# Shaping a helical minibinder against methyltransferase G

A tryptophan, whose broad ring offers a natural resting place for nonpolar side chains, marks one side of this site on ribosomal RNA small subunit methyltransferase G from an unclassified Hydrogenobaculum. Facing the site is a 64-residue minibinder made of two helices. All structures and outcomes here are model predictions, and experiments might show something different.

Target sequence: MNRDKAYEIYINEILKWNKVHKLISKADESKIFERHIKDAEEIFYKLKDFDIKEIADVGAGAGFLGVVFSILDKDLKVSLIEVVAKKCAFLEHIKVKLGLNYEVLCKDATRLEKTFEATIERAFGKPLDIVSTMEKLSNKYTFLVLGENEDLKPLKHLGYTPIKLSKGFLAFKSLK

Starting binder sequence: NLEELDRLFIKFFEEYRKLKDSGSGDPEELRELFEEFVEYYFKLFDELEDEEERRRRRRRRRRR

Predicted structure:
């Protein structure tokens, strides 16, 4: 299955499931490809510079990061961490529908005892509230997807380095 | 009704997770069962939504 067909199926399933379970806001329904998927593609190509083989999408939601990463790279080991049962069911369904190999962990990330080479979050929580959870789950890298208006000073004091995106930042911290 | 259908979905998914996490049974059979349930869930949702729309149209006509 080529990338564009996979995206078409993914978008159609998001819209279908959004009728029965709120996966995304109504305002976002018209912006899935241009905003969410394209943003995830940009992030994916920035991540290539880090030579990571495993990543966890923390607070995965509709899976815009982890599902897109899995579509773009079949060799990347992706885990999607999500606590809301209906969202987890959607992520399991998309895995089957697209023939992807990511793992869905339907658990509270703060109570998860597993670790990953890298973790990434987008809108999982306020960055300063969630960095300790993200770092606990990471062996090598923690990534935070930040908006344009994020105050970077506190994160820089915690050891994060911002990388400019087309809109916003990808901030990372190297761990031991 | 739609609320009861939603509860059934959540209950089914919770049982599916227990079976998947326990490692018992054939993973392929569990995936097939899950996808069959998802298919029936959306079929029932569409049927209930269509019935609700027909009832709304009948109520509007009776008010005239």
């Amino acid at each position: 299955m080529n990338r564009d067909k996979a995206y078409e199926i993914y978008i159609n399933e998001i819209l279908k499931w959004n009728k029965v379970h709120k996966l995304i806001s109504k305002a976002d329904e018209s912006k899935i490809f241009e905003r969410h998927i394209k943003d995830a593609e940009e992030i994916f190509y920035k991540l290539k510079d880090f030579d990571i083989k495993e990543i966890a999408d923390v607070g995965a939601g509709a899976g815009f990061l982890g599902v897109v990463f899995s579509i773009l790279d079949k060799d990347l080991k992706v885990s999607l961490i999500e606590v809301v049962a209906k969202k987890c069911a959607f992520l399991e369904h998309i895995k089957v529908k697209l023939g992807l190999n990511y793992e869905v962990l339907c658990k509270d990330a703060t109570r998860l005892e597993k670790t990953f080479e890298a973790t990434i979050e987008r809108a999982f929580g306020k960055p300063l509230d969630i960095v300790s959870t993200m770092e606990k789950l990471s062996n090598k890298y923690t990534f935070l997807v930040l908006g344009e208006n994020e105050d970077l000073k506190p994160l820089k004091h915690l050891g994060y380095t911002p990388i400019k995106l087309s809109k916003g930042f990808l901030a990372f911290k190297s761990l031991k | 009704n739609l609320e009861e259908l939603d509860r059934l979905f959540i209950k089914f998914f919770e049982e599916y997770r227990k079976l998947k996490d326990s490692g018992s049974g054939d993973p392929e059979e569990l995936r097939e069962l899950f996808e069959e349930f998802v298919e029936y869930y959306f079929k029932l949702f569409d049927e209930l939504e269509d019935e609700e729309e027909r009832r709304r149209r009948r109520r509007r006509r009776r008010r005239r």

The target's Trp17 shares a helix with Lys16 and Val20. Another target helix presents Ala85, Lys86, Cys88, Ala89, Glu92, His93 and Val96, with Val104 and Cys106 on a strand nearby. The binder's first helix runs along Ala85 to Glu92, while its second reaches from Val96 across to Val20. Each design is built from, and compared with, the working design, meaning the best one so far.

## The starting contacts of both helices

The first design changes the binder's phenylalanine 13 to valine and arginine 31 to glutamate. Phe13 lies across the target's Ala85, Cys88, Ala89 and Glu92, and Arg31 rests on its Val96. Predicted binding is weaker. Glu31 still meets Val96, but Val13 reaches only the alanines. The lost coverage may matter, though this pair alone cannot assign the blame.

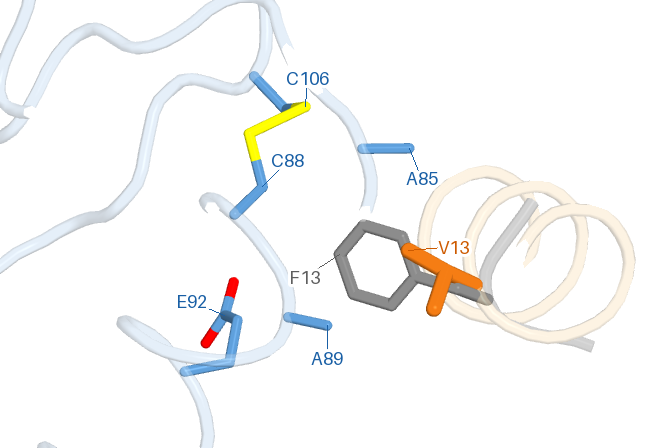
Phenylalanine 13 to valine near the target's Ala85, Cys88, Ala89 and Glu92, with the old side chain gray, the new one orange and target residues blue. These views use one predicted model apiece and draw its polar contacts as dashes; only those that persist from model to model count as bonds in the text.

Next come phenylalanine 9 to tyrosine and arginine 17 to valine. The binder's Phe9 touches the target's Trp17, His21 and Ala89, while Arg17 leans on Cys106 and hydrogen-bonds to its backbone. This design is far less likely to bind, by the model. Tyr9 keeps the same neighbors, whereas Val17 has no lasting contact with the target. Losing the link to the strand is a plausible cause, but the added hydroxyl at position 9 could also contribute.

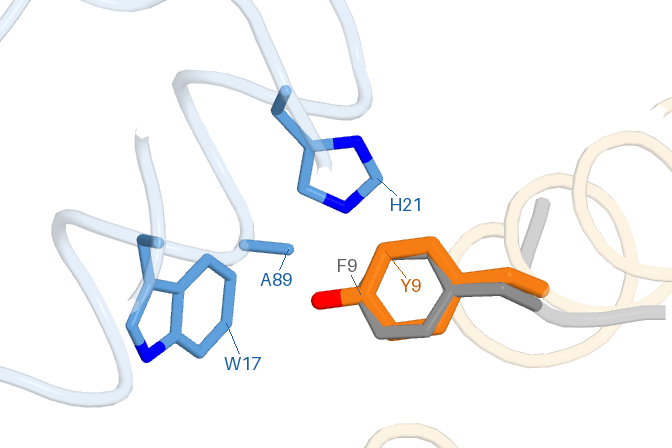
Phenylalanine 9 to tyrosine beside the target's Trp17, His21 and Ala89.

Phenylalanine 13 to valine is then made alone, removing the ring that spans the target's Ala85 to Glu92. The design is predicted to bind much more weakly. Valine again falls short of Cys88 and Glu92, suggesting that this patch needs cover. The contacts do not explain why the loss was milder with Glu31 present.

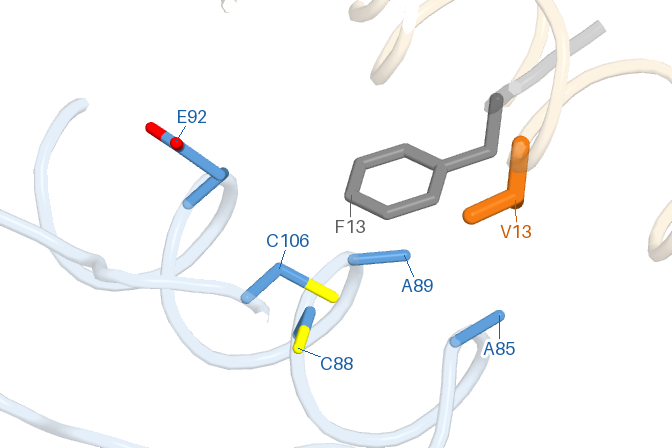
Phenylalanine 13 to valine opposite the target's Ala85, Cys88, Ala89 and Glu92.

On the binder's second helix, phenylalanine 42 goes to isoleucine and phenylalanine 45 to leucine. Phe42 sits against the target's Lys16, Trp17 and Val20, and Phe45 against Val20. Predicted binding is much weaker. Leu45 keeps its contact, but Ile42 loses Val20. The binder's Tyr41 also leaves Val20, and Phe9 leaves the target's Trp17. Smaller side chains seem to loosen the whole cluster, although neither substitution is tested alone.

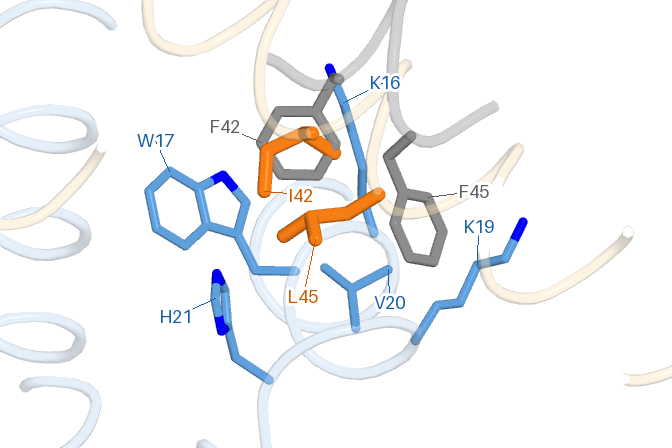
Phenylalanine 42 to isoleucine and phenylalanine 45 to leucine near the target's Lys16, Trp17 and Val20.

Glutamate 32 to arginine reverses the charge of a binder residue with no stable target contact. The model finds this design about as likely to bind as before. Arg32 does not engage the target either, which probably explains the indifference. The starting sequence remains the working design.

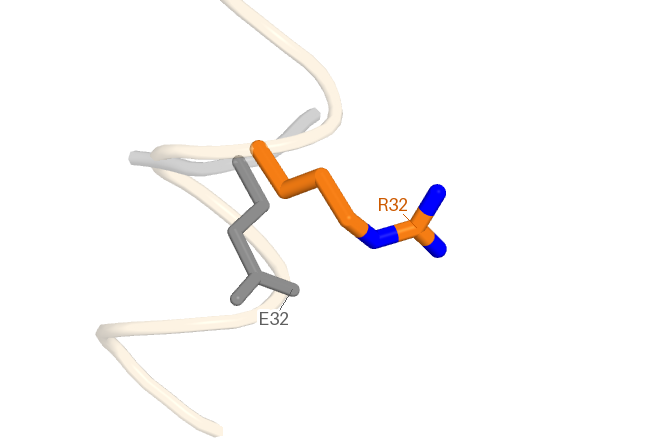
Glutamate 32 to arginine, with no target residue close enough to draw.

## The first helix, facing Cys88, Glu92 and the strand

Another design combines phenylalanine 13 to valine with arginine 17 to phenylalanine, replacing both the ring over the target's Cys88 and the hydrogen bond to the backbone of Cys106. It is predicted to bind more tightly, and it becomes the working design. Val13 sits on Ala85 and Ala89, while Phe17 settles against Cys88, Glu92, Val104 and Cys106. The binder's Tyr16 now touches and hydrogen-bonds to Glu92, Lys20 gives up its salt bridge to that glutamate, and Asp21 forms one with the target's Lys107.

Since Val13 alone was so costly, Phe17 is what turns the result around. Its ring apparently takes over the vacated patch and extends the nonpolar contact to the strand. A substitution that hurts by itself can thus belong to a favorable pair.

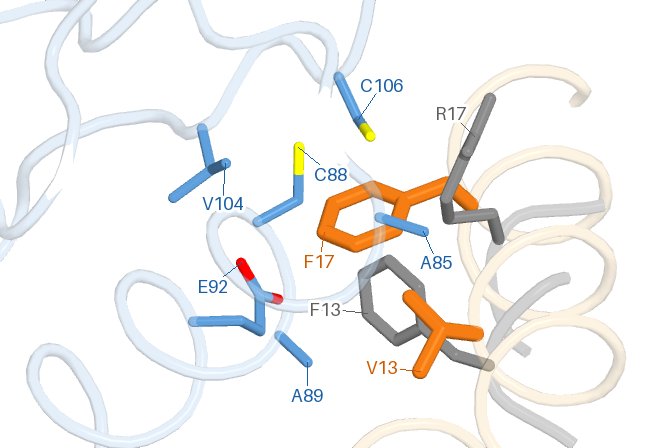
Phenylalanine 13 to valine and arginine 17 to phenylalanine among the target's Ala85, Cys88, Ala89, Glu92, Val104 and Cys106.

From this base, phenylalanine 17 goes to asparagine and valine 38 to histidine. The binder's Phe17 bridges the target's Cys88 and Val104, and Val38 touches the target's Trp17. By the model, binding becomes far less likely. No reliable arrangement of the complex emerges, so new contacts cannot be read. Both substitutions put polar groups into nonpolar contacts, and either could be responsible.

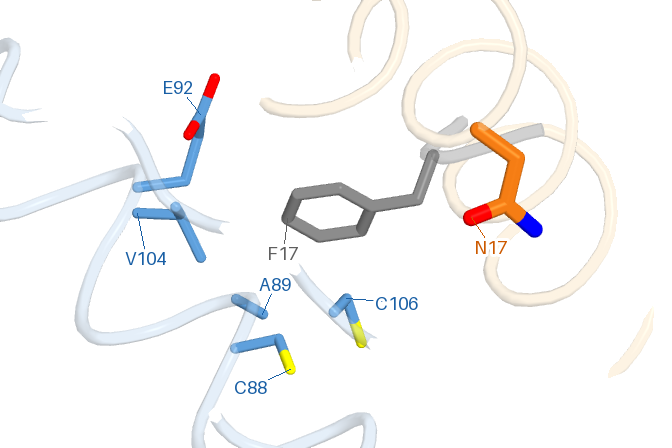
Phenylalanine 17 to asparagine, overlaid on the earlier design's pose, near the target's Cys88, Glu92, Val104 and Cys106.

Phenylalanine 17 to lysine is paired with phenylalanine 34 to tryptophan. The first ring covers the patch beside the target's Cys106, and the second lies on Ala89, Glu92 and His93. Predicted binding is far weaker, and the model again cannot place the binder with confidence. Lysine may be a poor replacement for a flat nonpolar ring, or tryptophan may be too bulky; the two effects cannot be separated.

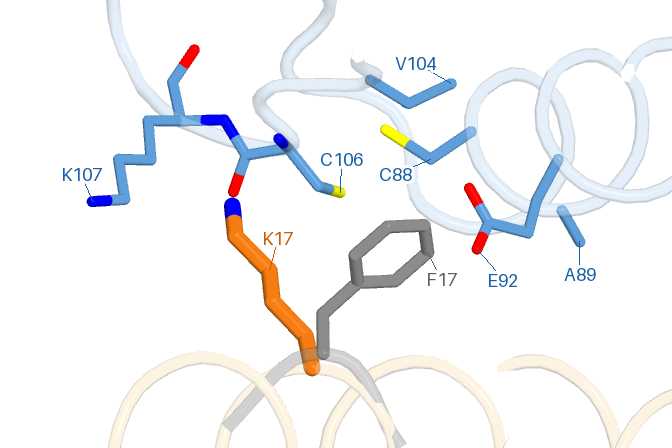
Phenylalanine 17 to lysine, overlaid on the earlier design's pose, near the target's Cys88, Glu92, Val104, Cys106 and Lys107.

Phenylalanine 17 to alanine, on its own, removes the ring from the target's Cys88, Glu92, Val104 and Cys106. This design is predicted to bind far more weakly. Ala17 only grazes Cys106, and the binder's Tyr16 loses its hydrogen bond to Glu92. The binder's Lys20 gains a salt bridge to Glu92 and a hydrogen bond to the backbone of Val104, but these polar links apparently cannot replace the ring.

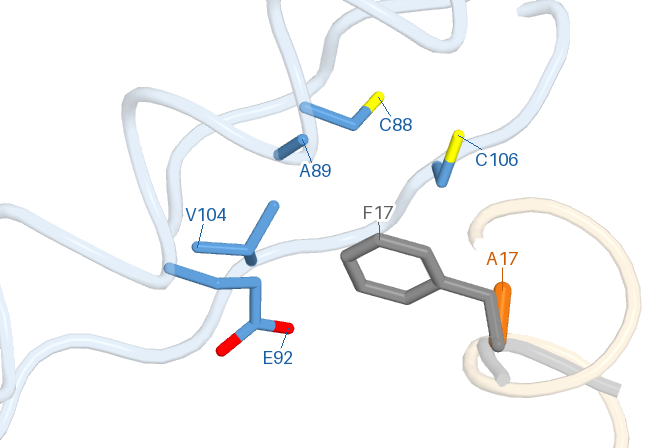
Phenylalanine 17 to alanine facing the target's Cys88, Glu92, Val104 and Cys106.

Phenylalanine 17 to tyrosine adds just a hydroxyl to the ring that sits between the target's Cys88 and Val104. The result is much weaker predicted binding. Tyr17 keeps Cys88, Glu92 and Cys106 and hydrogen-bonds to Glu92, but it loses Val104. The binder's Tyr16 loses its own hydrogen bond to Glu92, and Lys20 regains a salt bridge there. The hydroxyl may pull the ring out of its best position, so a new hydrogen bond need not be a net gain.

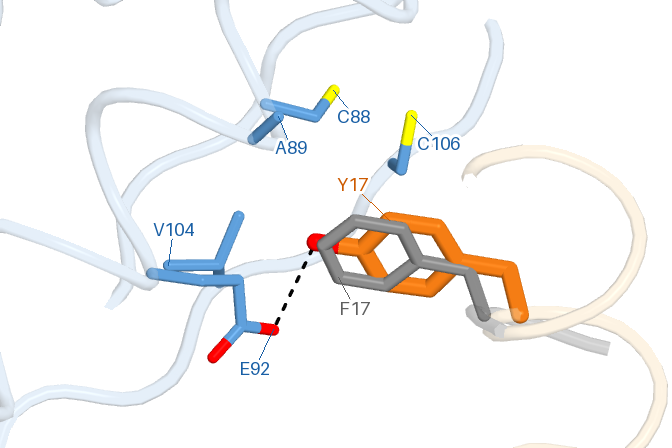
Phenylalanine 17 to tyrosine beside the target's Cys88, Glu92, Val104 and Cys106.

One residue earlier, tyrosine 16 to histidine alters a binder side chain that both touches and hydrogen-bonds to the target's Glu92. Predicted binding is essentially unchanged. His16 makes both interactions, suggesting that either polar ring can do this job. The binder's Lys20 forms a salt bridge with Glu92 but also nears the like charge of the target's Lys95. The working design keeps Tyr16.

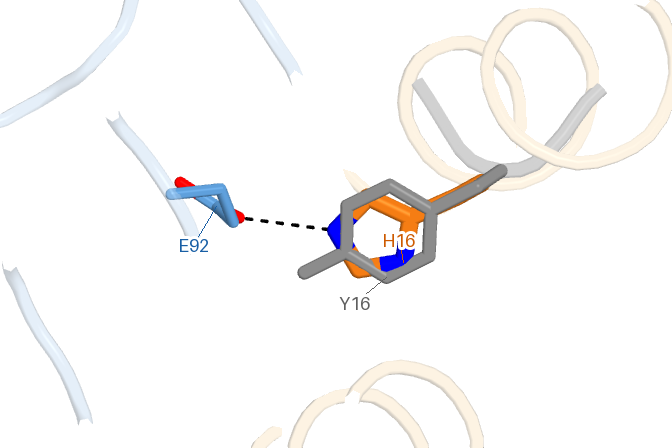
Tyrosine 16 to histidine next to the target's Glu92.

Glutamate 14 to asparagine removes a negative charge from a binder position that only brushes the target's Ala85. The design is more likely to bind, by the model, and Asn14 is carried forward with Val13 and Phe17. Asparagine makes the same faint contact, so the contacts do not explain the gain.

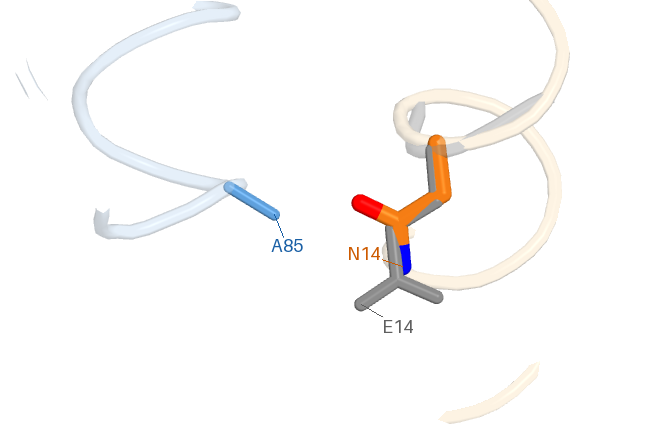
Glutamate 14 to asparagine near the target's Ala85.

Valine 13 to tryptophan places a large ring where the binder's valine meets the target's Ala85 and Ala89. Predicted binding is weaker. Trp13 reaches farther, adding Cys88, Glu92 and Cys106, but the binder's Phe17 leaves Cys88, Glu92 and Val104 and shifts toward Leu105 and Lys107. The two rings appear to compete for one patch. With Phe17 present, the smaller valine is the better fit and stays.

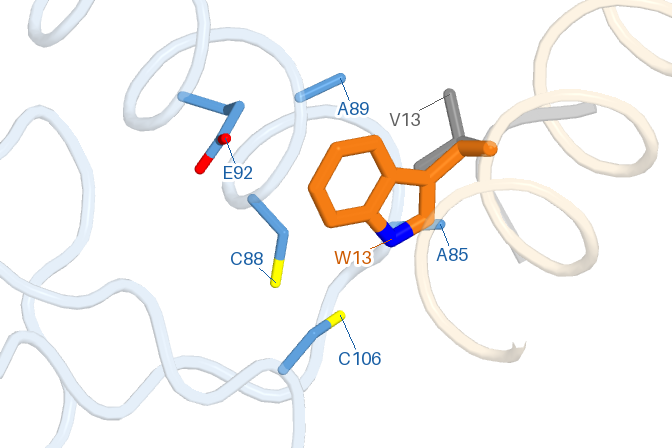
Valine 13 to tryptophan over the target's Ala85, Cys88, Ala89, Glu92 and Cys106.

## The second helix and the connecting loop

The next design changes arginine 31 to glutamate and phenylalanine 45 to tryptophan, binder residues that rest on the target's Val96 and Val20, respectively. It is predicted to bind about as tightly as the working design. Both contacts survive, and the binder's Glu35 also comes to lie against His93. Meanwhile Glu31 approaches the like charge of the target's Glu92, as the binder's Lys20 does with Lys95. Position 45 seems to have room for a larger ring without profiting from it.

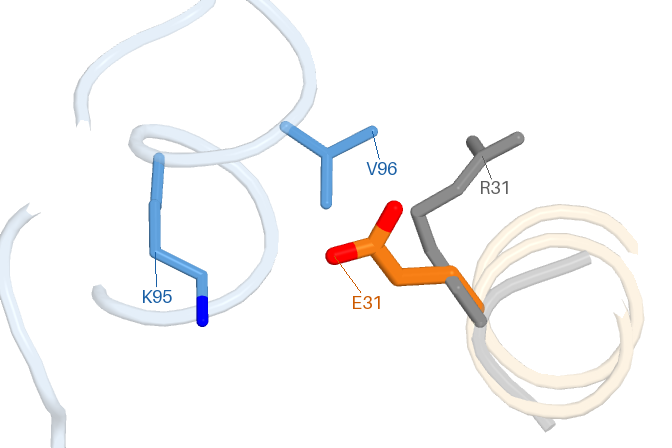
Arginine 31 to glutamate near the target's Lys95 and Val96.

Arginine 31 to glutamate is also made alone, again at the contact with the target's Val96. Predicted binding stays about level. Glu31 still touches Val96, with the same nearby charges as before. The contact probably uses the carbon portion of the side chain, which both residues offer. This also suggests that Trp45 was hiding no large effect, and neither substitution is kept.

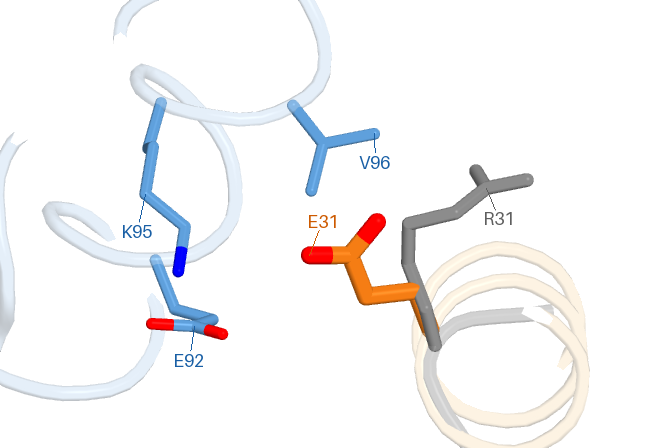
Arginine 31 to glutamate among the target's Glu92, Lys95 and Val96.

Glycine 25 to isoleucine, in the binder's loop, comes with arginine 59 to tyrosine, near the end of its second helix. Neither original residue holds a contact with the target. The modelled likelihood of binding hardly moves. The new side chains also stay clear of the target, the likely reason for the flat result, although the binder's Lys20 picks up a hydrogen bond to the backbone of Val104. The pair is not adopted.

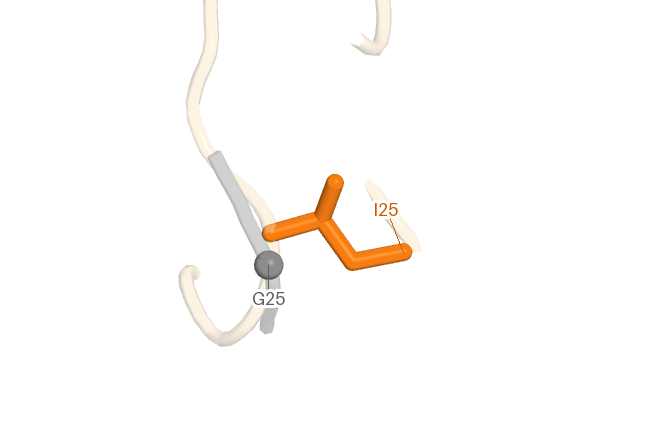
Glycine 25 to isoleucine, with no target residue within drawing range.

Glutamate 35 to tyrosine is combined with phenylalanine 42 to glutamine. The binder's Glu35 hydrogen-bonds to the target's His93 and touches Val96, while Phe42 covers its Lys16, Trp17 and Val20. The model rates this design far less likely to bind and finds no trustworthy placement for it. Losing the ring at position 42 would fit the earlier result with isoleucine, but disturbing the His93 hydrogen bond could matter too.

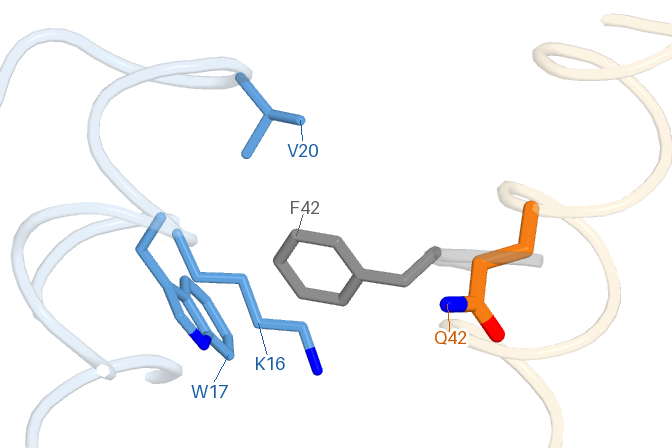
Phenylalanine 42 to glutamine, overlaid on the earlier design's pose, beside the target's Lys16, Trp17 and Val20.

Farther along the binder, glutamate 52 to aspartate and glutamate 53 to arginine change residues that lie outside the interface. Predicted binding is neither noticeably stronger nor weaker. The replacements remain out of contact, so their length and charge presumably matter little, and the working design stands.

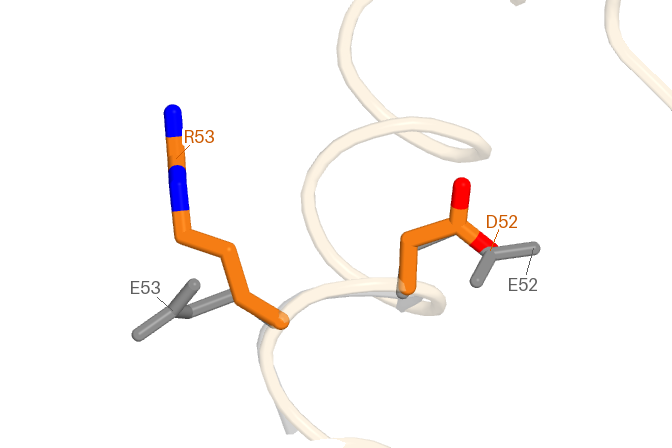
Glutamate 52 to aspartate and glutamate 53 to arginine, with no target residue near enough to show.

## What the site asks of a binder

The best design overall carries phenylalanine 13 to valine, glutamate 14 to asparagine and arginine 17 to phenylalanine. It is predicted to bind more tightly than the starting binder, and its interface is modelled with confidence.

Final binder sequence: NLEELDRLFIKFVNEYFKLKDSGSGDPEELRELFEEFVEYYFKLFDELEDEEERRRRRRRRRRR

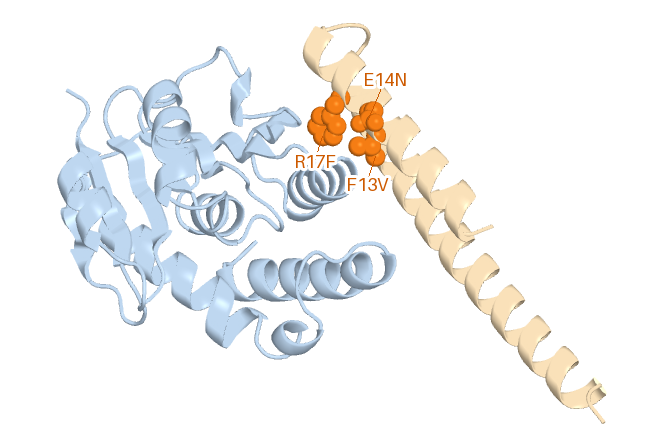
The whole final complex, with the target pale blue, the binder pale orange and the side chains that differ from the start as orange spheres.

The predictions favor a single, well-placed nonpolar ring over the target's Cys88, Glu92, Val104 and Cys106. Phenylalanine at binder position 17 supplies it, with a small valine at 13 on Ala85 and Ala89. Beside them, tyrosine or histidine at 16 can hydrogen-bond to Glu92, and asparagine is preferred to glutamate at 14 for reasons that remain unclear.

Around the target's Trp17 and Val20, the predictions favor keeping the binder's nonpolar cluster of Phe9, Val38, Tyr41, Phe42 and an aromatic residue at 45, along with Phe34 and Glu35 by His93. The evidence here is less direct, since these positions changed only in pairs or not at all. The same caution applies to the untested Ile10 against the target's Lys86, and to the salt bridges from Asp6 to Lys86 and from Asp21 to Lys107.

The model disfavors shrinking the binder's Phe17 or adding a hydroxyl to it, crowding it with tryptophan at 13, shrinking position 13 with no ring to take over, and removing the rings at 42 and 45 together. Reversing the charge at 31, or changing the positions tried outside the interface, offers little predicted benefit.